# Substitutions in a minibinder against the PTS system glucose-specific EIICBA component

The target was the PTS system glucose-specific EIICBA component from Lactobacillales.

Target sequence: MGMFDFLKKDNKKENNAAAKLFAPANGTVVAIEEVADPVFSQKMMGDGFAVIPTDGKIYSPVTGKIVSVFPTKHAIGIELPNGVEVLLHMGLDTVELNGGPFTNSVVEGDQVTPETLVSTVDLVALEAAGKDSAMVVVFTNMDKVADFTLSGKGQASASAEIGTLTAKA

Starting binder sequence: GDRERRLVKVVRKLAERYGIPPGRTERLIRAAVGDPEIDPERFEAVAASRDPDLIKELLAEFQRAEARQ

Modelled complex:
Amino acid sequence: MGMFDFLKKDNKKENNAAAKLFAPANGTVVAIEEVADPVFSQKMMGDGFAVIPTDGKIYSPVTGKIVSVFPTKHAIGIELPNGVEVLLHMGLDTVELNGGPFTNSVVEGDQVTPETLVSTVDLVALEAAGKDSAMVVVFTNMDKVADFTLSGKGQASASAEIGTLTAKA
Amino acid sequence: GDRERRLVKVVRKLAERYGIPPGRTERLIRAAVGDPEIDPERFEAVAASRDPDLIKELLAEFQRAEARQ
Repeated sequence: MGMFDFLKKDNKKENNAAAKLFAPANGTVVAIEEVADPVFSQKMMGDGFAVIPTDGKIYSPVTGKIVSVFPTKHAIGIELPNGVEVLLHMGLDTVELNGGPFTNSVVEGDQVTPETLVSTVDLVALEAAGKDSAMVVVFTNMDKVADFTLSGKGQASASAEIGTLTAKA
Repeated sequence: GDRERRLVKVVRKLAERYGIPPGRTERLIRAAVGDPEIDPERFEAVAASRDPDLIKELLAEFQRAEARQ
């Protein structure tokens, strides 16, 4: 019985480094270089990917803890167990909409999984305001990232596994 | 001073726009304030332009100033 606690230690080491990445929305998975803002596409915010959504139900792209929800509601920060920090940035130039299209359903401190709804976004309102709807996922502390692989480009369902990330030891 | 106040405002505005984490935002502020080569009037104009290529270059300047800290 107690001898199996040693197996938990070995499993923790493996889980500390590796993480799976998931589509935050139903839609089209694209490489970060395809995002229409060079601050994102030239990786000034870090490496990552985006989903061009077909509907406004937005889920966590990772298993982790919510560490920030911006007052303007357009962005959510998530920390993975391996210490990598992820930013989910909903749409481009959406800070100036002052939260209007966003109904966030998480708060700082919440534990989330890829099946956790984090926001409901009014895509019609984004379009009416002339905003690109890309749901951008970036790793904001890249010096902590050893490896990132985007394996599932193209059409995806929300919560589908689309890549992997490994943290530096 | 007035220079410090203006640079803080520019960095915080860009951090809110792009979702720059608070810890990094504070480091960028310190780097910008501590680098006399950084001109707040030019940076205010770039941030106000909403030109993403100019904003990208402005962020690169903040990153270079941070690396010198």

All structures and outcomes were computed rather than measured, with each substitution judged by how a structure prediction model scored the interface.

## F43A

The first candidate replaced F43, in helix 3 of the binder, with alanine. The phenylalanine had no consistent contact with the target. The candidate was far superior by the score and became the current lead. A43 made no consistent contact either, so the contacts did not explain the gain.

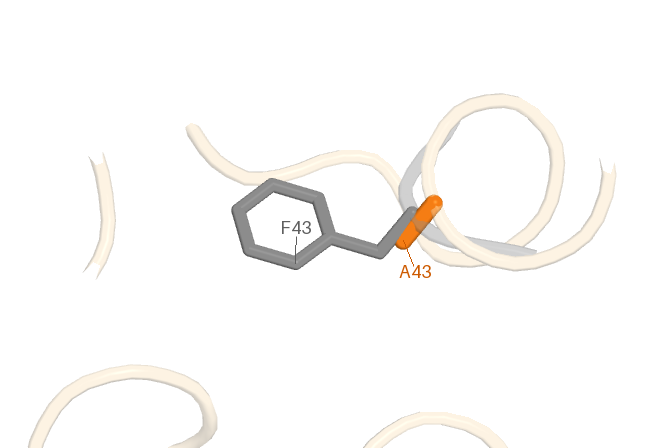
F43A, with the old side chain in gray and the new one in orange; target residues, blue in close-ups, are too distant to be drawn here. In every panel, a dashed line is a polar contact in that particular model; the text goes by what most predictions agree on, which may be fewer bonds.

## R50Y

Tyrosine replaced the binder's loop residue R50, which formed a salt bridge with target E96 while lying near the like charge of target K131. The substitution was predicted to be very harmful. Y50 only grazed E96, suggesting that the charge pair was worth more than any relief from repulsion.

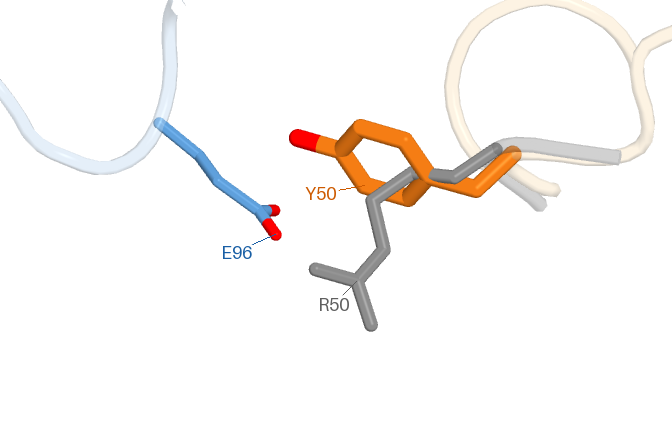
R50Y beside target E96.

## Y18L

Binder Y18, in helix 1, hydrogen-bonded to target D37 and rested against D37, V39, F40 and M45. With leucine there, the candidate was far inferior by the score. The binder adopted a different pose, with L18 against target M45 and T140. Leucine lacks both the broad ring and the hydroxyl, which probably helped orient the binder.

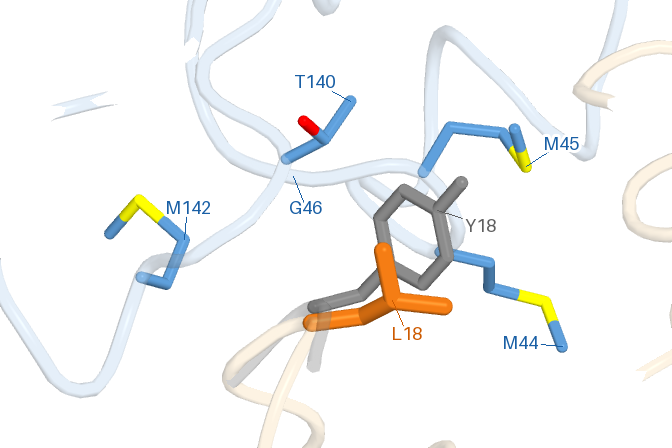
Y18L with target M44, M45, G46, T140 and M142, the old binder superimposed on the new pose.

## G19N

Asparagine was placed at G19, a binder loop residue in light contact with target M45, F70 and L87. This was predicted to be strongly harmful, and the binder could no longer be placed reliably. The site may leave no room for a side chain, or may need glycine's backbone flexibility.

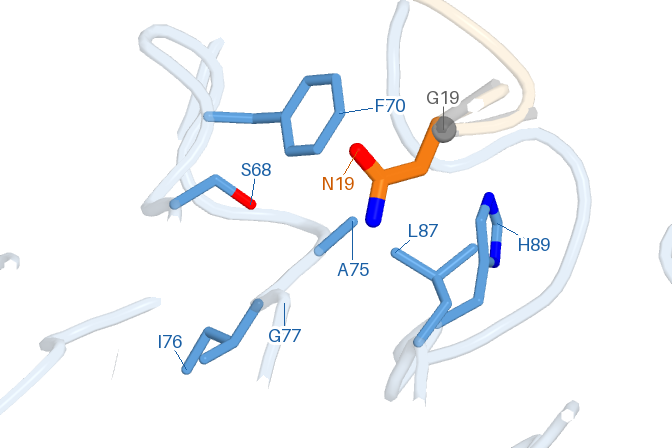
G19N superimposed on the earlier design's pose, among target residues including F70, L87 and H89.

## E16N

In binder helix 1, E16 made a backbone hydrogen bond to target H74 and leaned on target V95. Its replacement by asparagine was predicted to be harmless, leaving the current lead unchanged. N16 lost the V95 contact but kept the hydrogen bond, which presumably did not depend on the side chain.

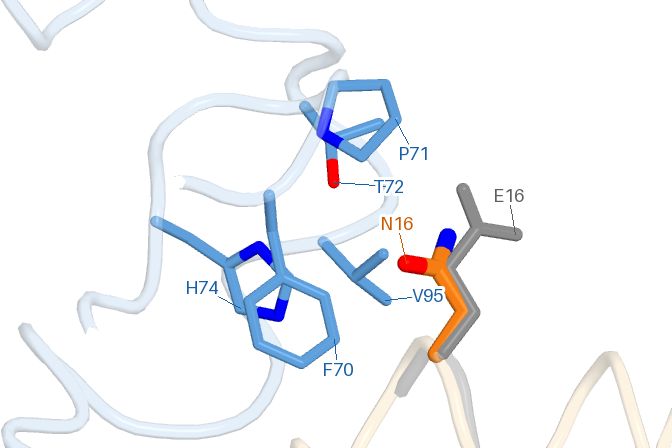
E16N with target F70, P71, T72, H74 and V95.

## Q63R

Arginine took the place of Q63, which brushed target M44 from binder helix 4. The candidate was about level by the score and was not carried forward. R63 lay against M44 and hydrogen-bonded to its backbone, and binder I55 gained contact with target V39, but these additions brought no evident benefit.

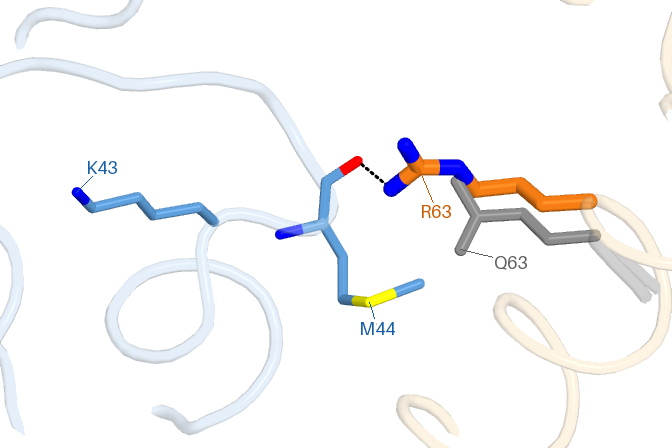
Q63R with target K43 and M44.

## P21I

The binder's loop residue P21, which sat against target T140, was changed to isoleucine. The result was inferior by the score. I21 made only glancing contacts with target S68, F70 and E85. Proline's rigid ring may have held the loop in a shape suited to T140.

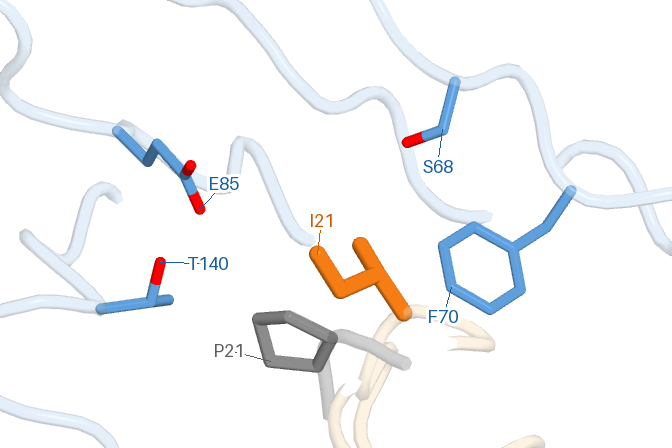
P21I with target S68, F70, E85 and T140.

## R17E

In the current lead, R17 of helix 1 formed salt bridges with target D93 and E96, touched V95, and made backbone hydrogen bonds to H74 and H89. Substituting glutamate was predicted to be very harmful. No reliable binding arrangement emerged, plausibly because a negative charge now faced two acidic target residues.

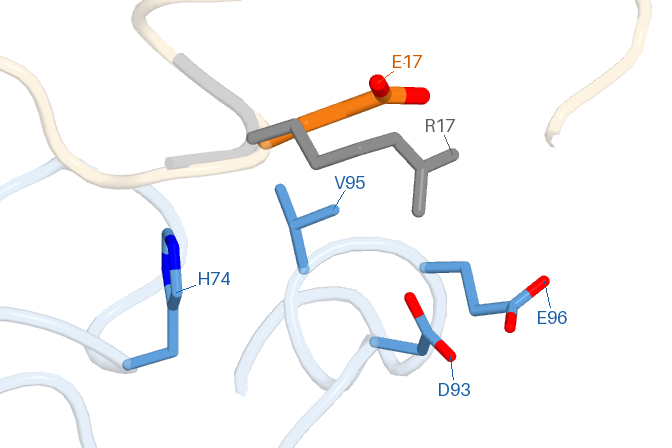
R17E with target H74, D93, V95 and E96.

## R17K

Another candidate put lysine in place of binder R17, the partner of target D93 and E96. This was predicted to be harmless, though it was not retained. K17 kept the D93 salt bridge, the V95 contact and both backbone hydrogen bonds, but not the bridge to E96. A long, positive side chain apparently sufficed.

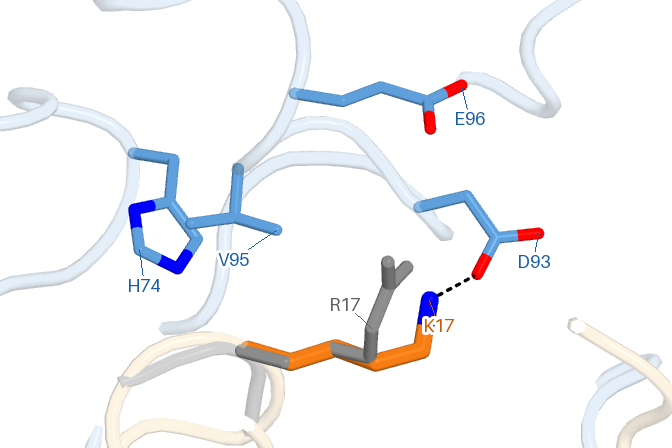
R17K with target H74, D93, V95 and E96.

## Q63V

Binder Q63, with its light touch on target M44, was next changed to valine. By the score, this candidate was far inferior. V63 still grazed M44, but binder R17 lost its hydrogen bond to target H89, and binder Y18 lost its contacts with target D37. Binder R24 meanwhile gained hydrogen bonds to the target backbone at M45 and T140. Valine suits helices less well than glutamine or arginine and may have shifted the binder's fit.

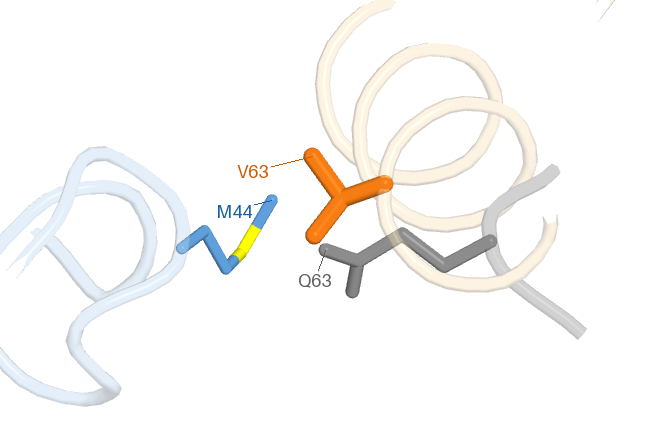
Q63V beside target M44.

## R17Y

Tyrosine was substituted for binder R17, whose charge paired with target D93 and E96. The change was predicted to be strongly harmful. Y17 retained contact with target V95 and the backbone hydrogen bond to H89, but lost the bond to H74 and both salt bridges. A neutral ring seemed unable to stand in for the positive charge.

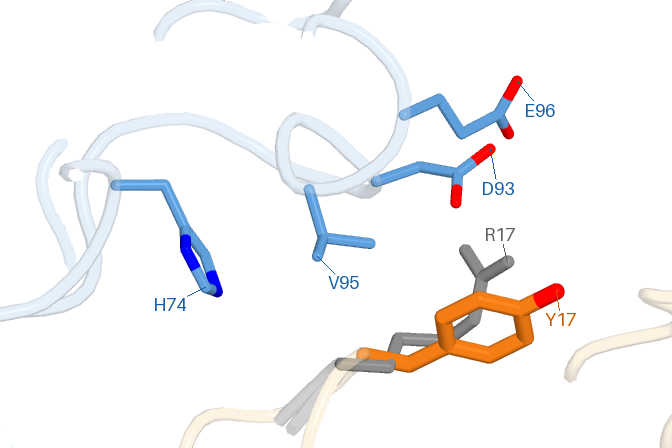
R17Y with target H74, D93, V95 and E96.

## A15M

A15, in binder helix 1, had only marginal contact with target F70. The methionine candidate was far inferior by the score. M15 touched F70 just as faintly, and binder Q63 gained a hydrogen bond to the backbone of target M44, so the contacts offered no explanation for the decline.

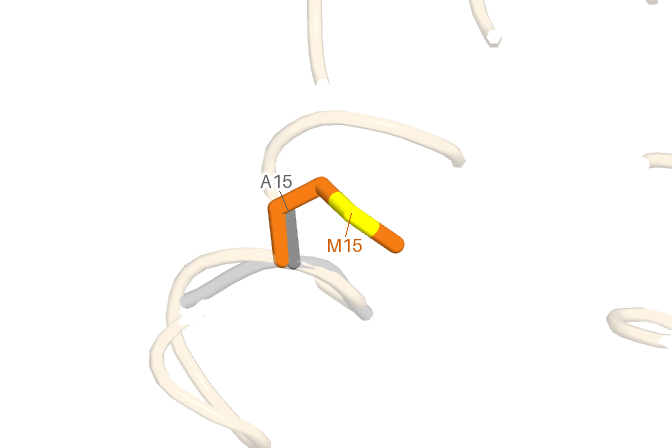
A15M, with no target residue near enough to be drawn.

## L59V

Valine replaced L59, which rested on target V39 from binder helix 4. This was predicted to be harmful. V59 lay against target M44 instead, and binder Q63 again bonded to the M44 backbone. The shorter side chain probably could not cover V39 as leucine had.

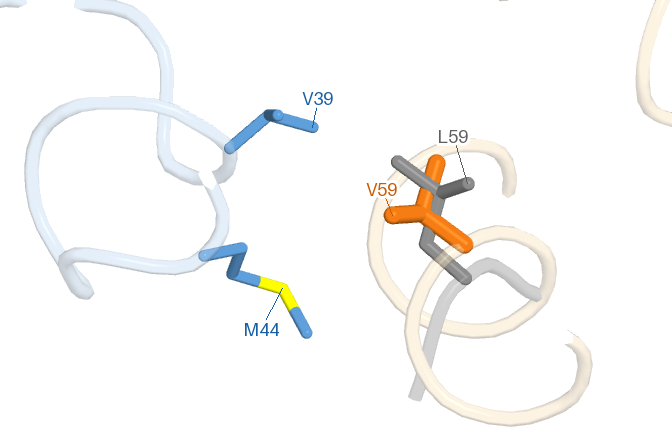
L59V with target V39 and M44.

## R17L

Binder R17, lying against target V95 and paired with D93 and E96, was also exchanged for leucine. The candidate was far inferior by the score, and its position on the target was uncertain. As with glutamate and tyrosine, the likely cause was the loss of a positive charge that lysine had preserved.

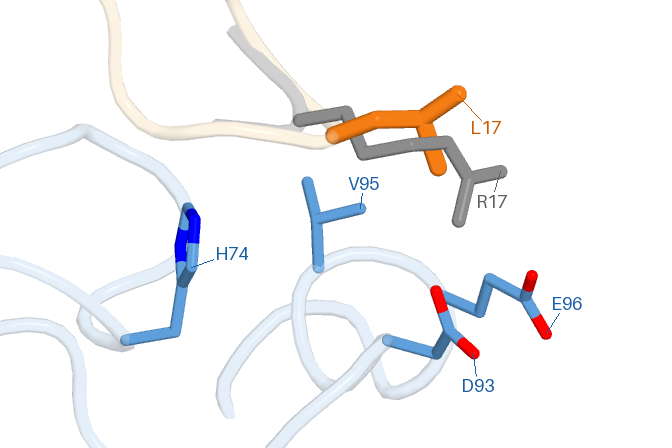
R17L with target H74, D93, V95 and E96.

## K56I

From binder helix 4, K56 contacted target P38, V39, Q42 and M44. Isoleucine here was predicted to be harmless, and the current lead stood. I56 touched the same residues, although binder R17 lost its bridge to target D93 and binder Y18 its contacts with target D37. This largely nonpolar patch did not appear to require lysine's charge.

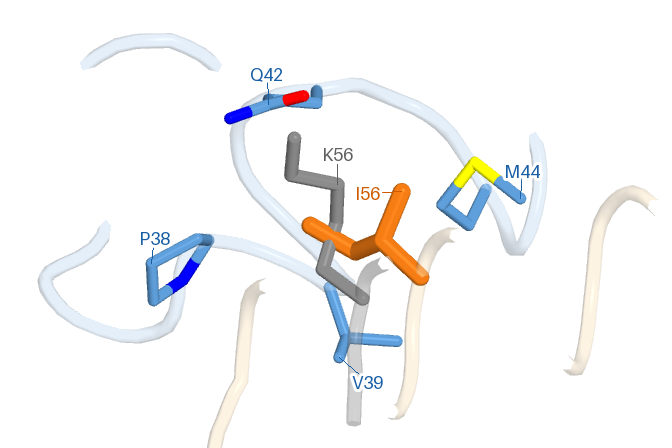
K56I with target P38, V39, Q42 and M44.

## K56H

Histidine then replaced binder K56 over the same target patch of P38, V39, Q42 and M44. The substitution was predicted to be helpful, and this candidate became the current lead. H56 kept those contacts, while binder R17 gained a salt bridge to target D37 and closer packing against D93, and binder P52 also reached D37. The compact, flat ring may have seated the binder better than lysine or isoleucine did.

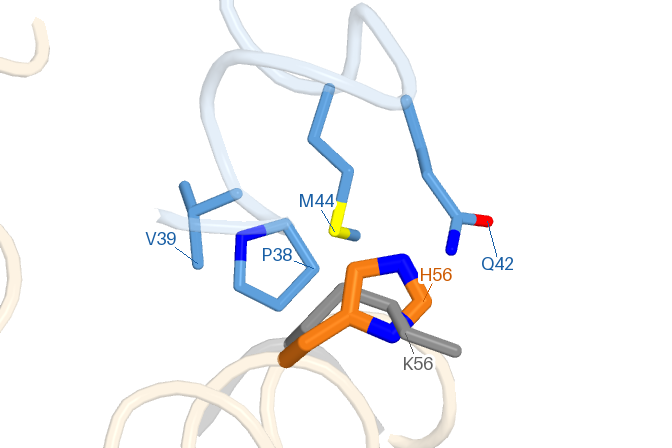
K56H with target P38, V39, Q42 and M44.

## P52H

In the current lead, P52 of helix 4 lay against target D37 and P38. Changing it to histidine gave a candidate that was inferior by the score. H52 kept both contacts and added a hydrogen bond to target D93. However, binder R17 traded its bridge with target D37 for one with E96 and no longer packed against D93, and binder R24 lost a hydrogen bond to the backbone of target M44. The larger side chain may have crowded R17.

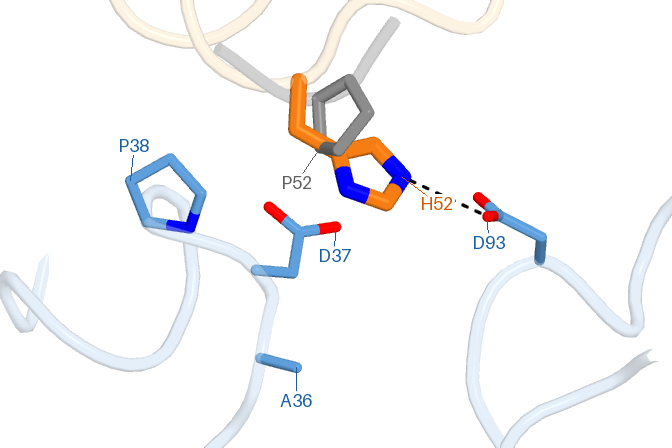
P52H with target A36, D37, P38 and D93.

## F43A+K56H and the target's preferences

The best design overall carried F43A+K56H and was far superior to the starting binder by the score, with a confidently predicted interface.

Final binder sequence: GDRERRLVKVVRKLAERYGIPPGRTERLIRAAVGDPEIDPERAEAVAASRDPDLIHELLAEFQRAEARQ

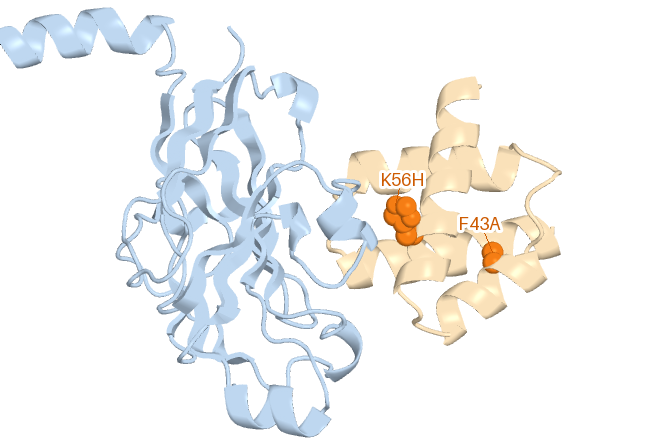
The final complex, with the target in pale blue, the binder in pale orange and the side chains of F43A+K56H as orange spheres.

The predictions favored an interface centered on binder positions 17 to 19. Position 17 needed a long, positive side chain, arginine or lysine, near target D93, with backbone hydrogen bonds to H74 and H89. Tyrosine at 18 suited the target surface of D37, V39, F40 and M45, followed by glycine at 19. Binder R50 supplied another positive charge for target D93 and E96.

Around this center, the predictions favored histidine at binder position 56 and leucine at 59 against target V39 and M44, prolines at 21 and 52, and alanine over phenylalanine at 43, away from the interface. Asparagine at 16, isoleucine at 56 and arginine at 63 were tolerated. They argued against removing the binder's positive charge at 17 or 50, shrinking 18 or 59, enlarging 15, 19 or 52, and placing isoleucine at 21 or valine at 63.